# Side-chain replacements in a nanobody against an ArsR family regulator

The target was a bacterial DNA-binding transcriptional regulator of the ArsR family.

Target sequence: MARPRREADAEPIDLLLHALGDPTRRRMIERLGQRPHAVSALADLAGITLTAVGQHIRVLEEAGLVTSSKLGRVRSCQLDHGGLKIVEQWLSARRSAWDRRLDALGSVLSGQ

Starting nanobody, numbered sequentially along the chain: QVQLVESGGGLVQAGDSLRLSCAASGRTFSDYPIGWFRQALGKEREFVAVITLSGRYAYYTDSVKGRFTISRDNAKNTVYLQMNSLKPEDTAVYYCARSKTKGINGIFLEEGYAYWGQGTQVTVSS

Co-folded model of the target and the binder:
């Protein structure tokens, strides 16, 4: 059984899949899809401590799935579509990889 | 205000190793991805490697995978690029840079970076 390759084989999708692999983080994403929330409100909605939600937010920020900012004394969190777009593009590429190879061959054959 | 200073460049033979350092001022260094770019004479600056804010993930351009390793020590506000099995085509000025954002969107492109060091020359002779 081959040993997993180290960071040299890492792809951006790995970070996104890790970030989305947690049920609590997925619930947070769902709520942020409706509107921005204060970090304290996310903690309440998820039924976890402020420290725990902060750790989840850091994972989501690193993946490019949320951003946070301070408005006065309140830290607010909102979706960042950049990370979601990476996941969408990755899935699209996998579903049509065969069709794309056939399309590329067809373009070469028809254009020359 | 953020300042980045590269060091560790030099002249080496093909097959040798070098370690570059990128030292930064300020606490915001640890909150952002840090990338290495390089520019060979007469060419555009190109992405080499990047490490995420946590240090848990690193990404590399294909030509350096398996030879280069990026790491960070947030206590020292320093990012390292360990370059092994150097080749003449690795000859360039190497720049470190801090990302504009905390996430992975745009970290492979020069435009995704806000603050740049002055560069350090790496020359690999055959």
């Amino acid at each position: 059984m081959a040993r997993p390759r180290r960071e040299a084989d890492a792809e951006p999708i790995d970070l996104l899949l890790h970030a989305l692999g947690d049920p609590t983080r997925r619930r947070m994403i769902e709520r942020l899809g409706q509107r921005p929330h204060a970090v304290s409100a996310l903690a309440d909605l998820a039924g976890i401590t402020l420290t725990a939600v902060g750790q989840h937010i850091r994972v989501l920020e690193e993946a490019g799935l949320v951003t946070s900012s301070k408005l006065g004394r309140v830290r607010s969190c909102q979706l960042d579509h950049g990370g979601l777009k990476i996941v969408e593009q990755w899935l699209s590429a996998r579903r049509s990889a065969w069709d794309r190879r056939l399309d590329a061959l067809g373009s070469v054959l028809s254009g020359q | 205000q953020v300042q980045l200073v590269e060091s560790g460049g030099g002249l080496v033979q093909a097959g040798d190793s070098l370690r570059l350092s990128c030292a930064a001022s300020g606490r915001t260094f640890s909150d952002y991805p840090i990338g290495w770019f390089r520019q060979a004479l007469g060419k555009e600056r190109e992405f080499v490697a990047v490490i995420t804010l946590s240090g848990r993930y690193a990404y590399y351009t294909d030509s350096v995978k398996g030879r280069f390793t990026i790491s960070r020590d947030n206590a020292k506000n320093t990012v390292y690029l360990q370059m092994n099995s150097l080749k003449p085509e690795d000859t360039a000025v190497y720049y470190c840079a801090r990302s504009k954002t905390k996430g992975i969107n745009g970290i492979f492109l020069e435009e995704g970076y806000a603050y740049w060091g002055q560069g350090t020359q790496v020359t690999v002779s055959s």

All structures and binding effects described here were computed, and none was measured.

1. The first step tried Y59I in the binder's CDR2, where tyrosine lay against target A10, E11 and P12. Predicted binding held steady, so the starting design remained the current lead. Isoleucine lost E11 and binder I104 lost target L16, while binder A58 gained backbone hydrogen bonds with target A8 and A10. The gains and losses may have cancelled.

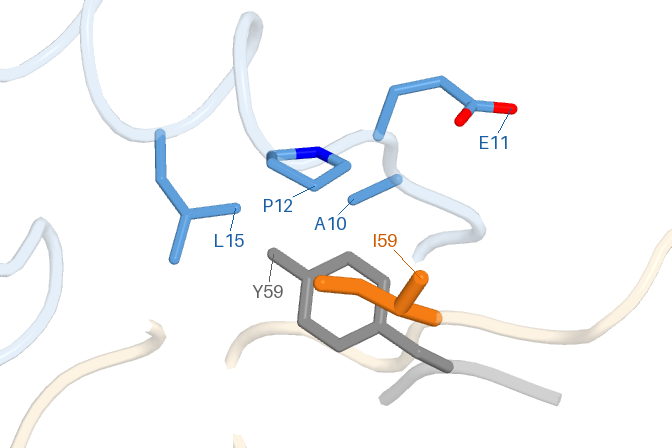
Y59I beside target A10, E11, P12 and L15, with the old side chain gray, the new one orange and target residues blue. Here and below, any dashes link polar atoms that lie close in one sampled model; only those that persist from model to model count as bonds in the text.

2. Binder N105, in CDR3, rested against target G82. After N105S, the binder was expected to bind as before, and the lead stood. Serine kept that contact and hydrogen-bonded to the G82 backbone, but the pose shifted, and the added bond brought no evident benefit.

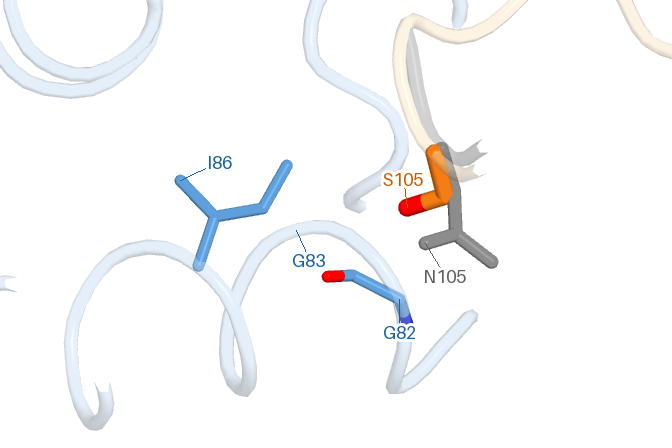
N105S near target G82, G83 and I86.

3. Y59H put a smaller, more polar ring in place of the tyrosine covering target A10, E11 and P12. Against the current lead, the variant was predicted to bind more weakly and was dropped. Histidine only grazed A10, and binder I104 lost its backbone hydrogen bond with target E62. Uncovering the nonpolar P12 ring probably cost more than small gains elsewhere repaid.

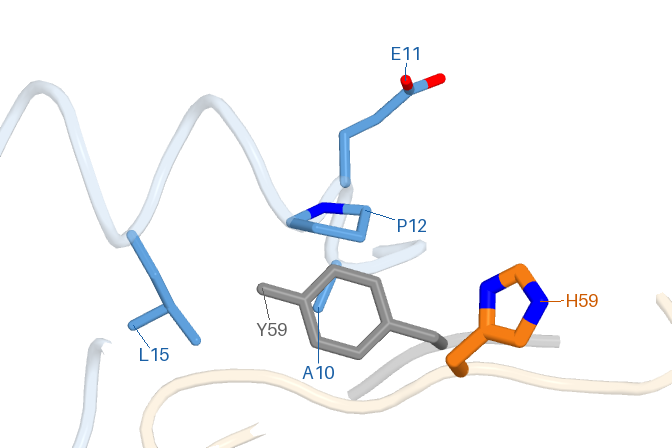
Y59H near target A10, E11, P12 and L15.

4. Next came Y57R, at a CDR2 tyrosine that leaned on target L15. Modelled binding fell, and the lead was kept. The arginine could not be placed reliably, so contacts offered no explanation, although a charged, flexible chain is generally a poor partner for leucine.

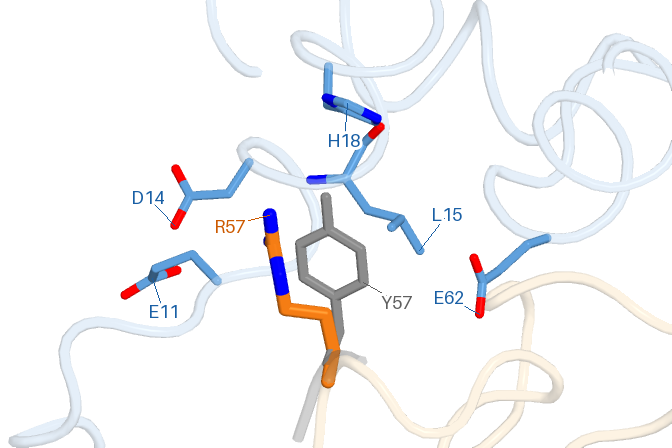
Y57R with target E11, D14, L15, H18 and E62.

5. G55P/A58L/Y59W/G103D altered the binder's Y59, on target A10 to P12, and three small residues at the fringe: G55 near target E62, A58 near E7 and A10, and G103 near E61, E62 and G64. After these replacements, the binder was predicted to bind far more loosely, and the set was discarded. No dependable pose emerged. Added bulk or an aspartate beside target glutamates might have hurt, but no single cause could be isolated.

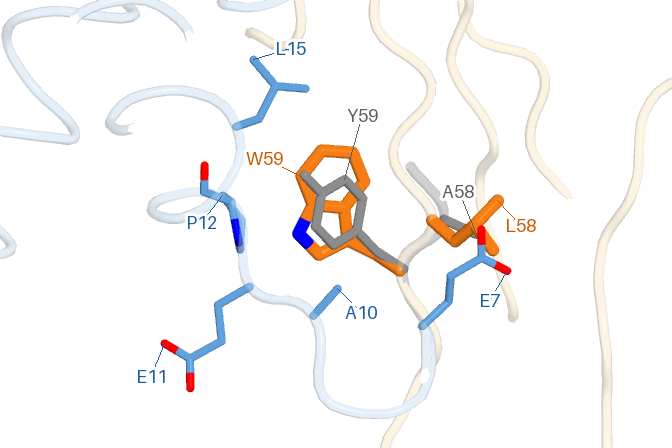
Y59W and A58L laid onto the earlier design's pose, near target E7, A10, P12 and L15.

6. Y59M exchanged the tyrosine over target A10, E11 and P12 for a flexible, unbranched side chain. Compared with the current lead, the variant was predicted to bind more tightly, and it became the new lead. Methionine kept those partners and also reached target L15. Binder Y57 gained target E7 and A10, and binder A58 formed a backbone hydrogen bond with A10. Isoleucine had allowed that bond too, so methionine's fuller coverage of the patch probably made the difference.

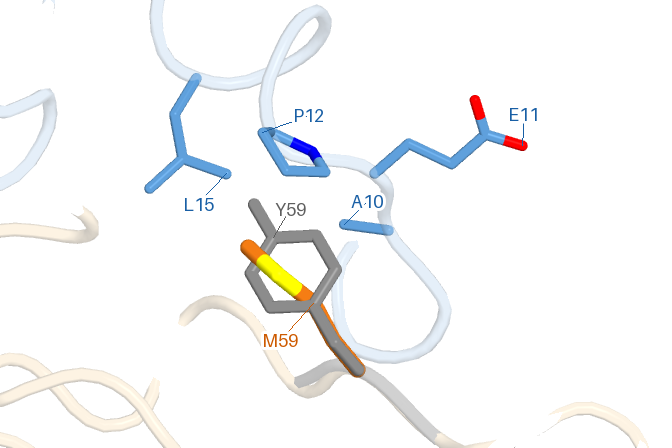
Y59M beside target A10, E11, P12 and L15.

7. This step tried N105V. In the current lead, binder N105 touched target G82 and hydrogen-bonded to D80 and the backbones of G64 and G83. Binding was unchanged in the model, so asparagine stayed. Valine kept only G82, and binder I104 lost target I86. The asparagine's hydrogen bonds apparently added little, perhaps because water could satisfy the same groups.

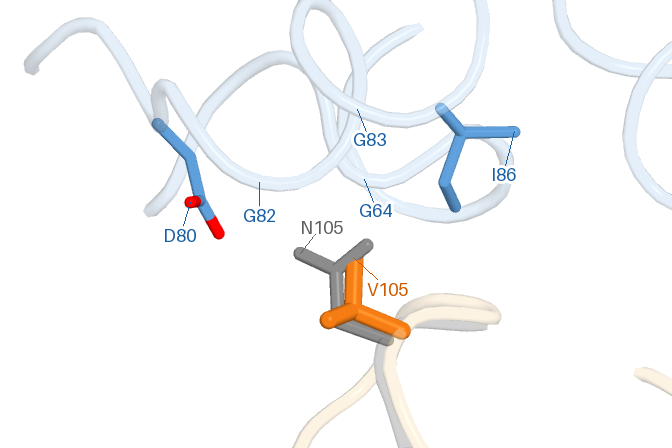
N105V among target G64, D80, G82, G83 and I86.

8. L53D/Y57M/A58L/N105R changed the binder's L53 (against target R58 and E62), Y57 (against E7, A10 and L15), A58 (touching A8 and bonded to A10) and N105 (around G82). With these replacements, the binder was expected to bind far more loosely, and the lead stood. The pose was too uncertain to read. Aspartate near target E62 and the loss of the Y57 ring were plausible but unseparated causes.

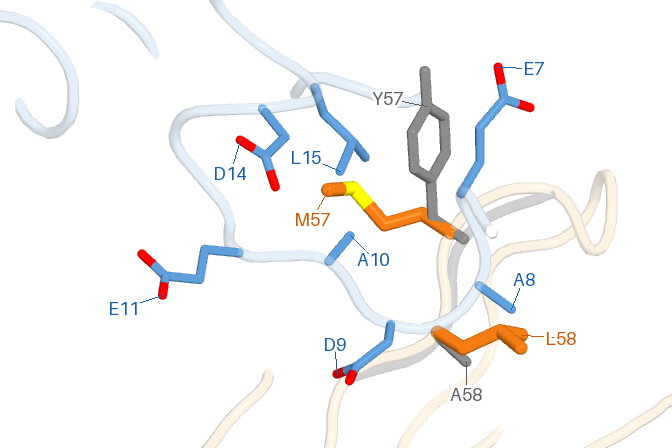
Y57M and A58L laid onto the earlier design's pose, near target E7, A8, A10 and L15.

9. D31E/A58Y/N105E/F108M involved the binder's D31, in CDR1 and without a steady partner, A58 beside target A8 and A10, N105 around G82, and F108 against P12. Relative to the current lead, predicted binding was much weaker, and nothing was carried forward. The variant had no trustworthy pose. Glutamate at 105 may have been repelled by target D80, though any of the replacements could have contributed.

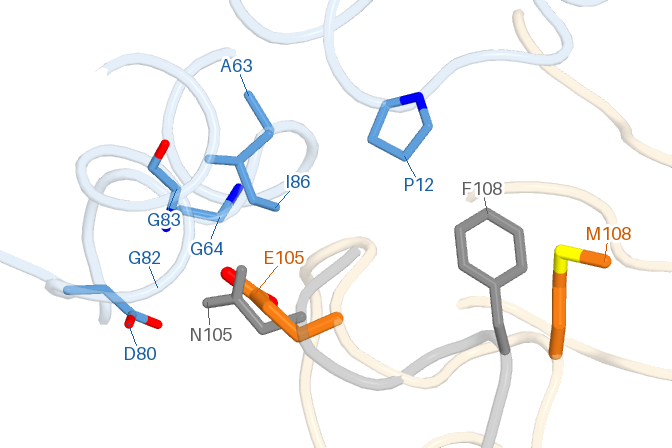
N105E and F108M near target P12, D80, G82 and I86.

10. The next step tried S54Q/R56Q/Y57F/K102R. Binder S54 hydrogen-bonded to target E62 through both side chain and backbone, R56 bonded to H18, Y57 covered E7, A10 and L15, and K102 brushed E61 and E62. Computed binding dropped sharply, and the lead was retained. Q54 kept only the backbone bond, Q56 lost the H18 bond, and F57 traded E7 for D14 and H18. A new salt bridge from R102 to target E61 evidently did not compensate, though the individual costs remained unknown.

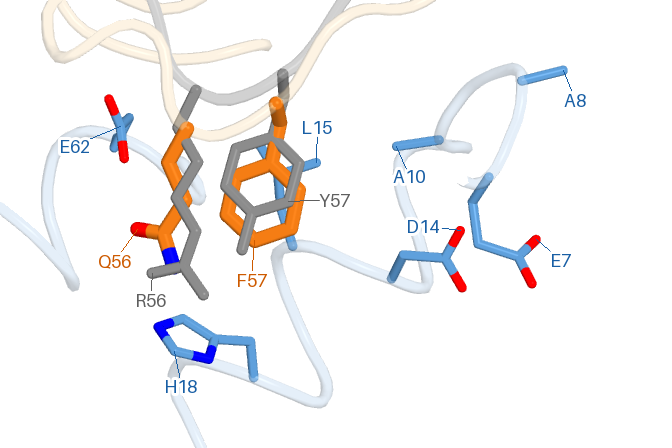
Y57F and R56Q near target E7, A10, D14, L15, H18 and E62.

11. Y57L removed the binder's aromatic ring from target E7, A10 and L15 while keeping the position nonpolar. After this replacement, the binder was predicted to bind more loosely, so tyrosine stayed. Leucine touched A10, E11, P12 and L15, but binder M59 lost L15 and binder A58 lost its backbone bond with A10. Despite new contacts elsewhere, leucine seemed to intrude on methionine's patch, where tyrosine had complemented it.

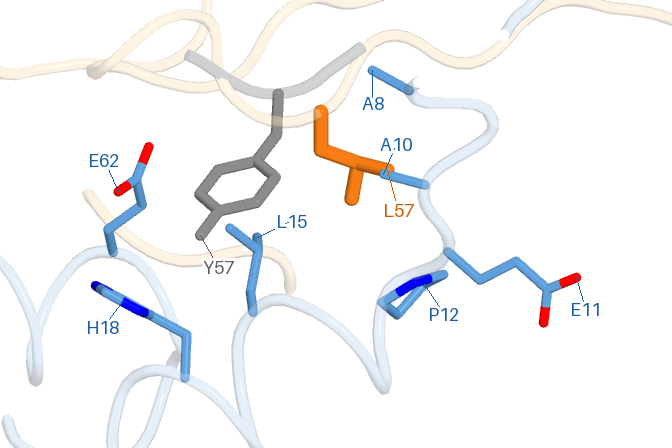
Y57L beside target A10, E11, P12 and L15.

12. L53F enlarged the CDR2 residue lying against target R58 and E62. Set against the current lead, the variant was predicted to bind more tightly and took its place, carrying both F53 and M59. Phenylalanine kept both partners and added target E61. Charged side chains have nonpolar stems, and a broad ring probably covered those on this helix better than leucine had.

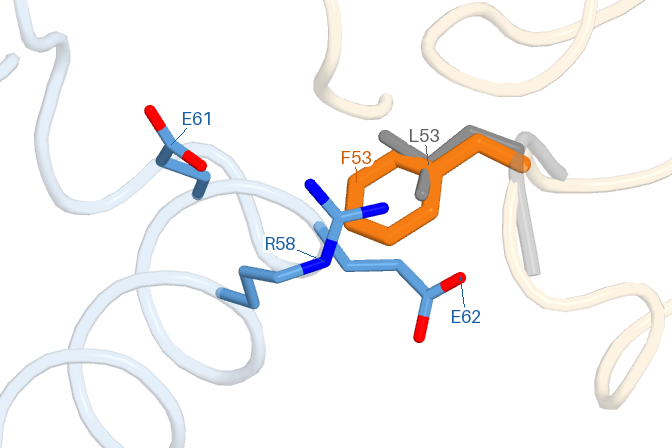
L53F against target R58, E61 and E62.

13. Y57R was tried in the new lead, where binder Y57 touched target A10 and L15. Binding fell steeply in the model, and the replacement was rejected. Arginine retained only L15 and formed no salt bridge, although target D14 was nearby. As in steps 4 and 11, the tyrosine's flat surface appeared hard to replace.

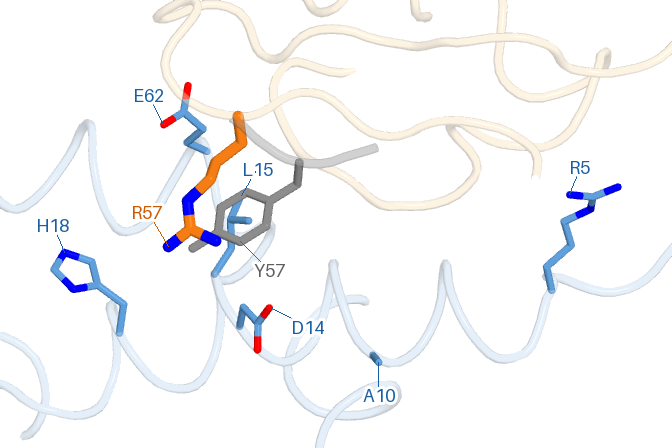
Y57R near target A10, D14, L15 and H18.

14. F53Y/M59L/G103N/F108L changed the binder's F53 (on target R58, E61 and E62), M59 (on A10 to P12 and L15), G103 (grazing E61, E62 and G64) and F108 (on P12). Afterwards, the binder was expected to bind far more loosely, and the lead was unchanged. Y53 gained hydrogen bonds to target E61 and E62, and N103 to D80. However, L59 missed L15, L108 scarcely reached P12, binder T52 lost target E62, and binder D31 lost a salt bridge with target R58. Together, these losses probably outweighed the new bonds.

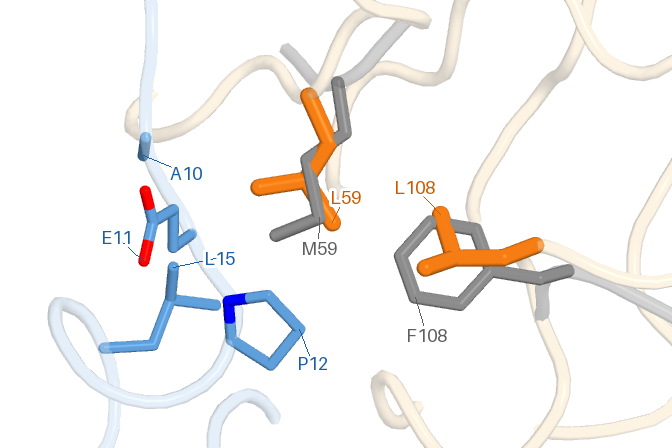
M59L and F108L beside target A10, E11, P12 and L15.

15. F53M/A58M/G103T/F108Y again altered the binder's F53 on target R58, E61 and E62, G103 near G64 and F108 on P12, along with A58, whose backbone bonded to A10. Versus the current lead, the variant was predicted to bind much more weakly and was set aside. M53 lost E61 and binder I104 lost target I86, but M58 and Y108 kept their partners, and M53 and T103 gained hydrogen bonds. These modest changes did not explain so large a drop.

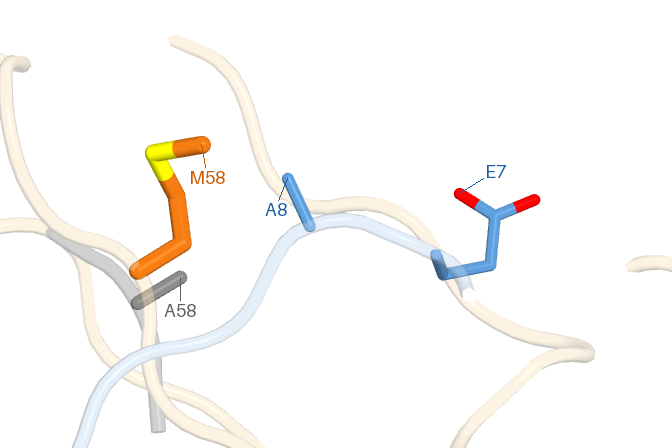
A58M near target E7 and A8.

16. This step tried M59Y, returning the original residue to where binder M59 touched target A10, E11, P12 and L15. Predicted binding declined, so methionine stayed. Tyrosine missed L15, and binder Y57 and A58 both lost their hold on target A10. The reversal supported step 6, suggesting that methionine both filled the patch and let its neighbours settle.

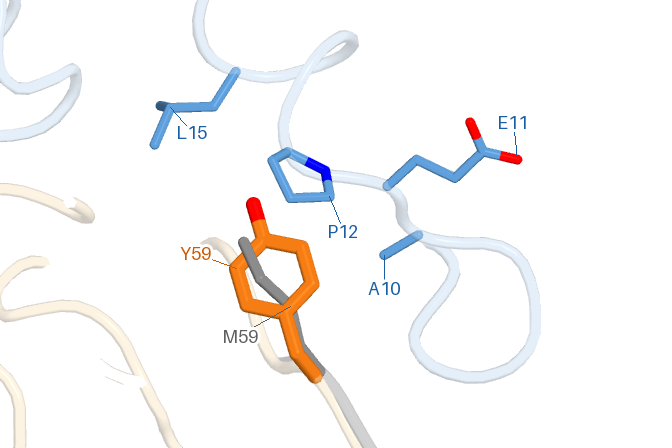
M59Y beside target A10, E11, P12 and L15.

17. F53Y/S54D/R56Y/I104W replaced the binder's F53 (on target R58, E61 and E62), S54 (bonded to E62), R56 (just reaching H18) and I104 (against P12, A63 and I86). With this set, the binder was expected to bind far more loosely, and the lead held. No reliable pose was found. Aspartate could have repelled E62 and tryptophan could have crowded its site, but neither was tested alone.

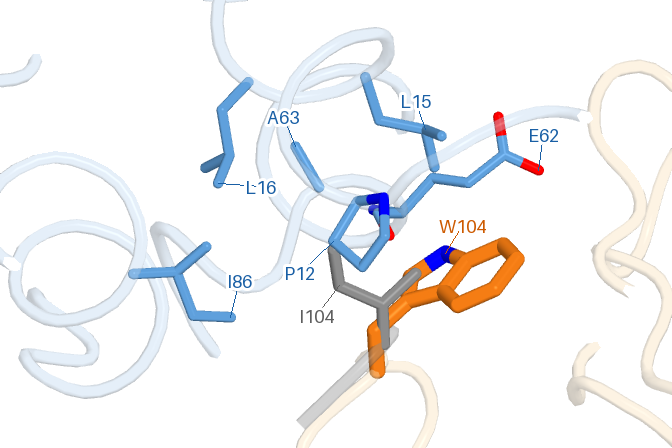
I104W laid onto the earlier design's pose, among target P12, L15, L16, A63 and I86.

18. R56N/S99R/I104P/N105V changed the binder's R56 (grazing target H18), S99 (without a steady partner), I104 (against P12, A63 and I86) and N105 (now touching only G82). Compared with the current lead, the variant was predicted to bind more tightly and replaced it. N56 formed a backbone hydrogen bond with target E7, P104 kept isoleucine's partners, V105 added I86, and R99 made no steady contact. Binder K102 also no longer sat close to the like-charged target R75. Proline may have stiffened CDR3, but credit belonged to the set, especially as N105V alone had been neutral in an earlier lead.

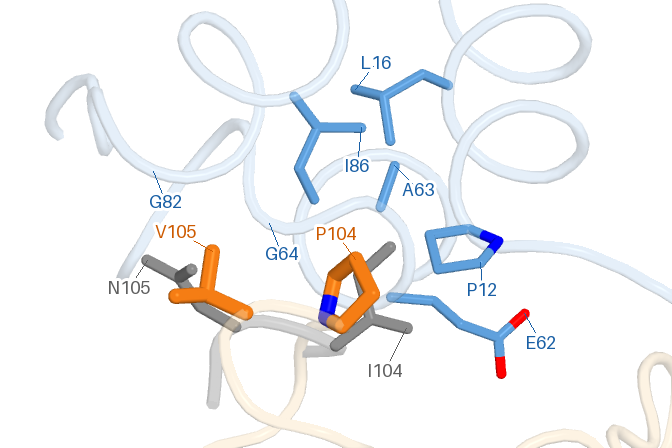
I104P and N105V among target P12, A63, G82 and I86.

The best design overall carried L53F/R56N/Y59M/S99R/I104P/N105V and was predicted to bind far better than the start, with a confidently modelled interface.

Final sequence: QVQLVESGGGLVQAGDSLRLSCAASGRTFSDYPIGWFRQALGKEREFVAVITFSGNYAMYTDSVKGRFTISRDNAKNTVYLQMNSLKPEDTAVYYCARRKTKGPVGIFLEEGYAYWGQGTQVTVSS

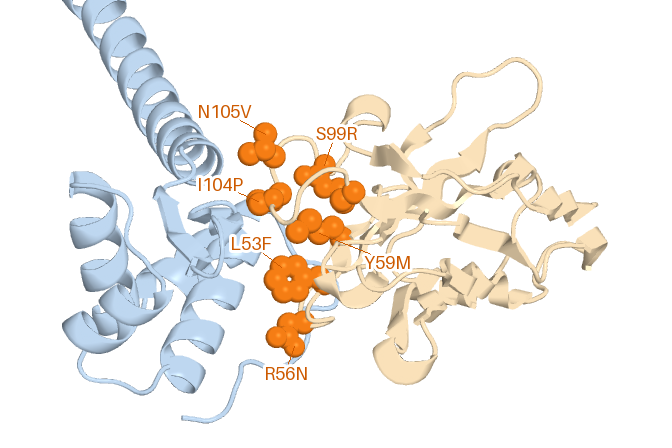
The whole final complex, with the target pale blue, the binder pale orange and side chains that differ from the start as orange spheres.

For this target, the predictions favored nonpolar coverage of P12, L15, A63 and I86. The clearest preferences, from single replacements, were all in the binder's CDR2: flexible methionine at 59 reaching target L15, tyrosine at 57 beside it, and phenylalanine at 53 over target R58 and E62. In CDR3, compact P104 and V105 met target I86, and F108 covered P12, although support for these came from contacts and combined replacements.

Polar contacts framed this surface in the final model. Binder T52 and S54 hydrogen-bonded to target E62, while binder D31, K65 and K102 formed salt bridges with target R58, D9 and E61, respectively. The backbones of binder N56 and A58 paired with the target's N-terminal loop at E7 and A10.

The predictions disfavored arginine or leucine at binder position 57, and histidine or a return to tyrosine at 59. Every set that enlarged binder A58 or G103, or replaced S54 or F108, fared much worse, which argued for leaving them alone without establishing individual blame. Extra hydrogen bonds were not enough by themselves: the predictions favored side chains that fitted the surface while preserving their neighbours' contacts.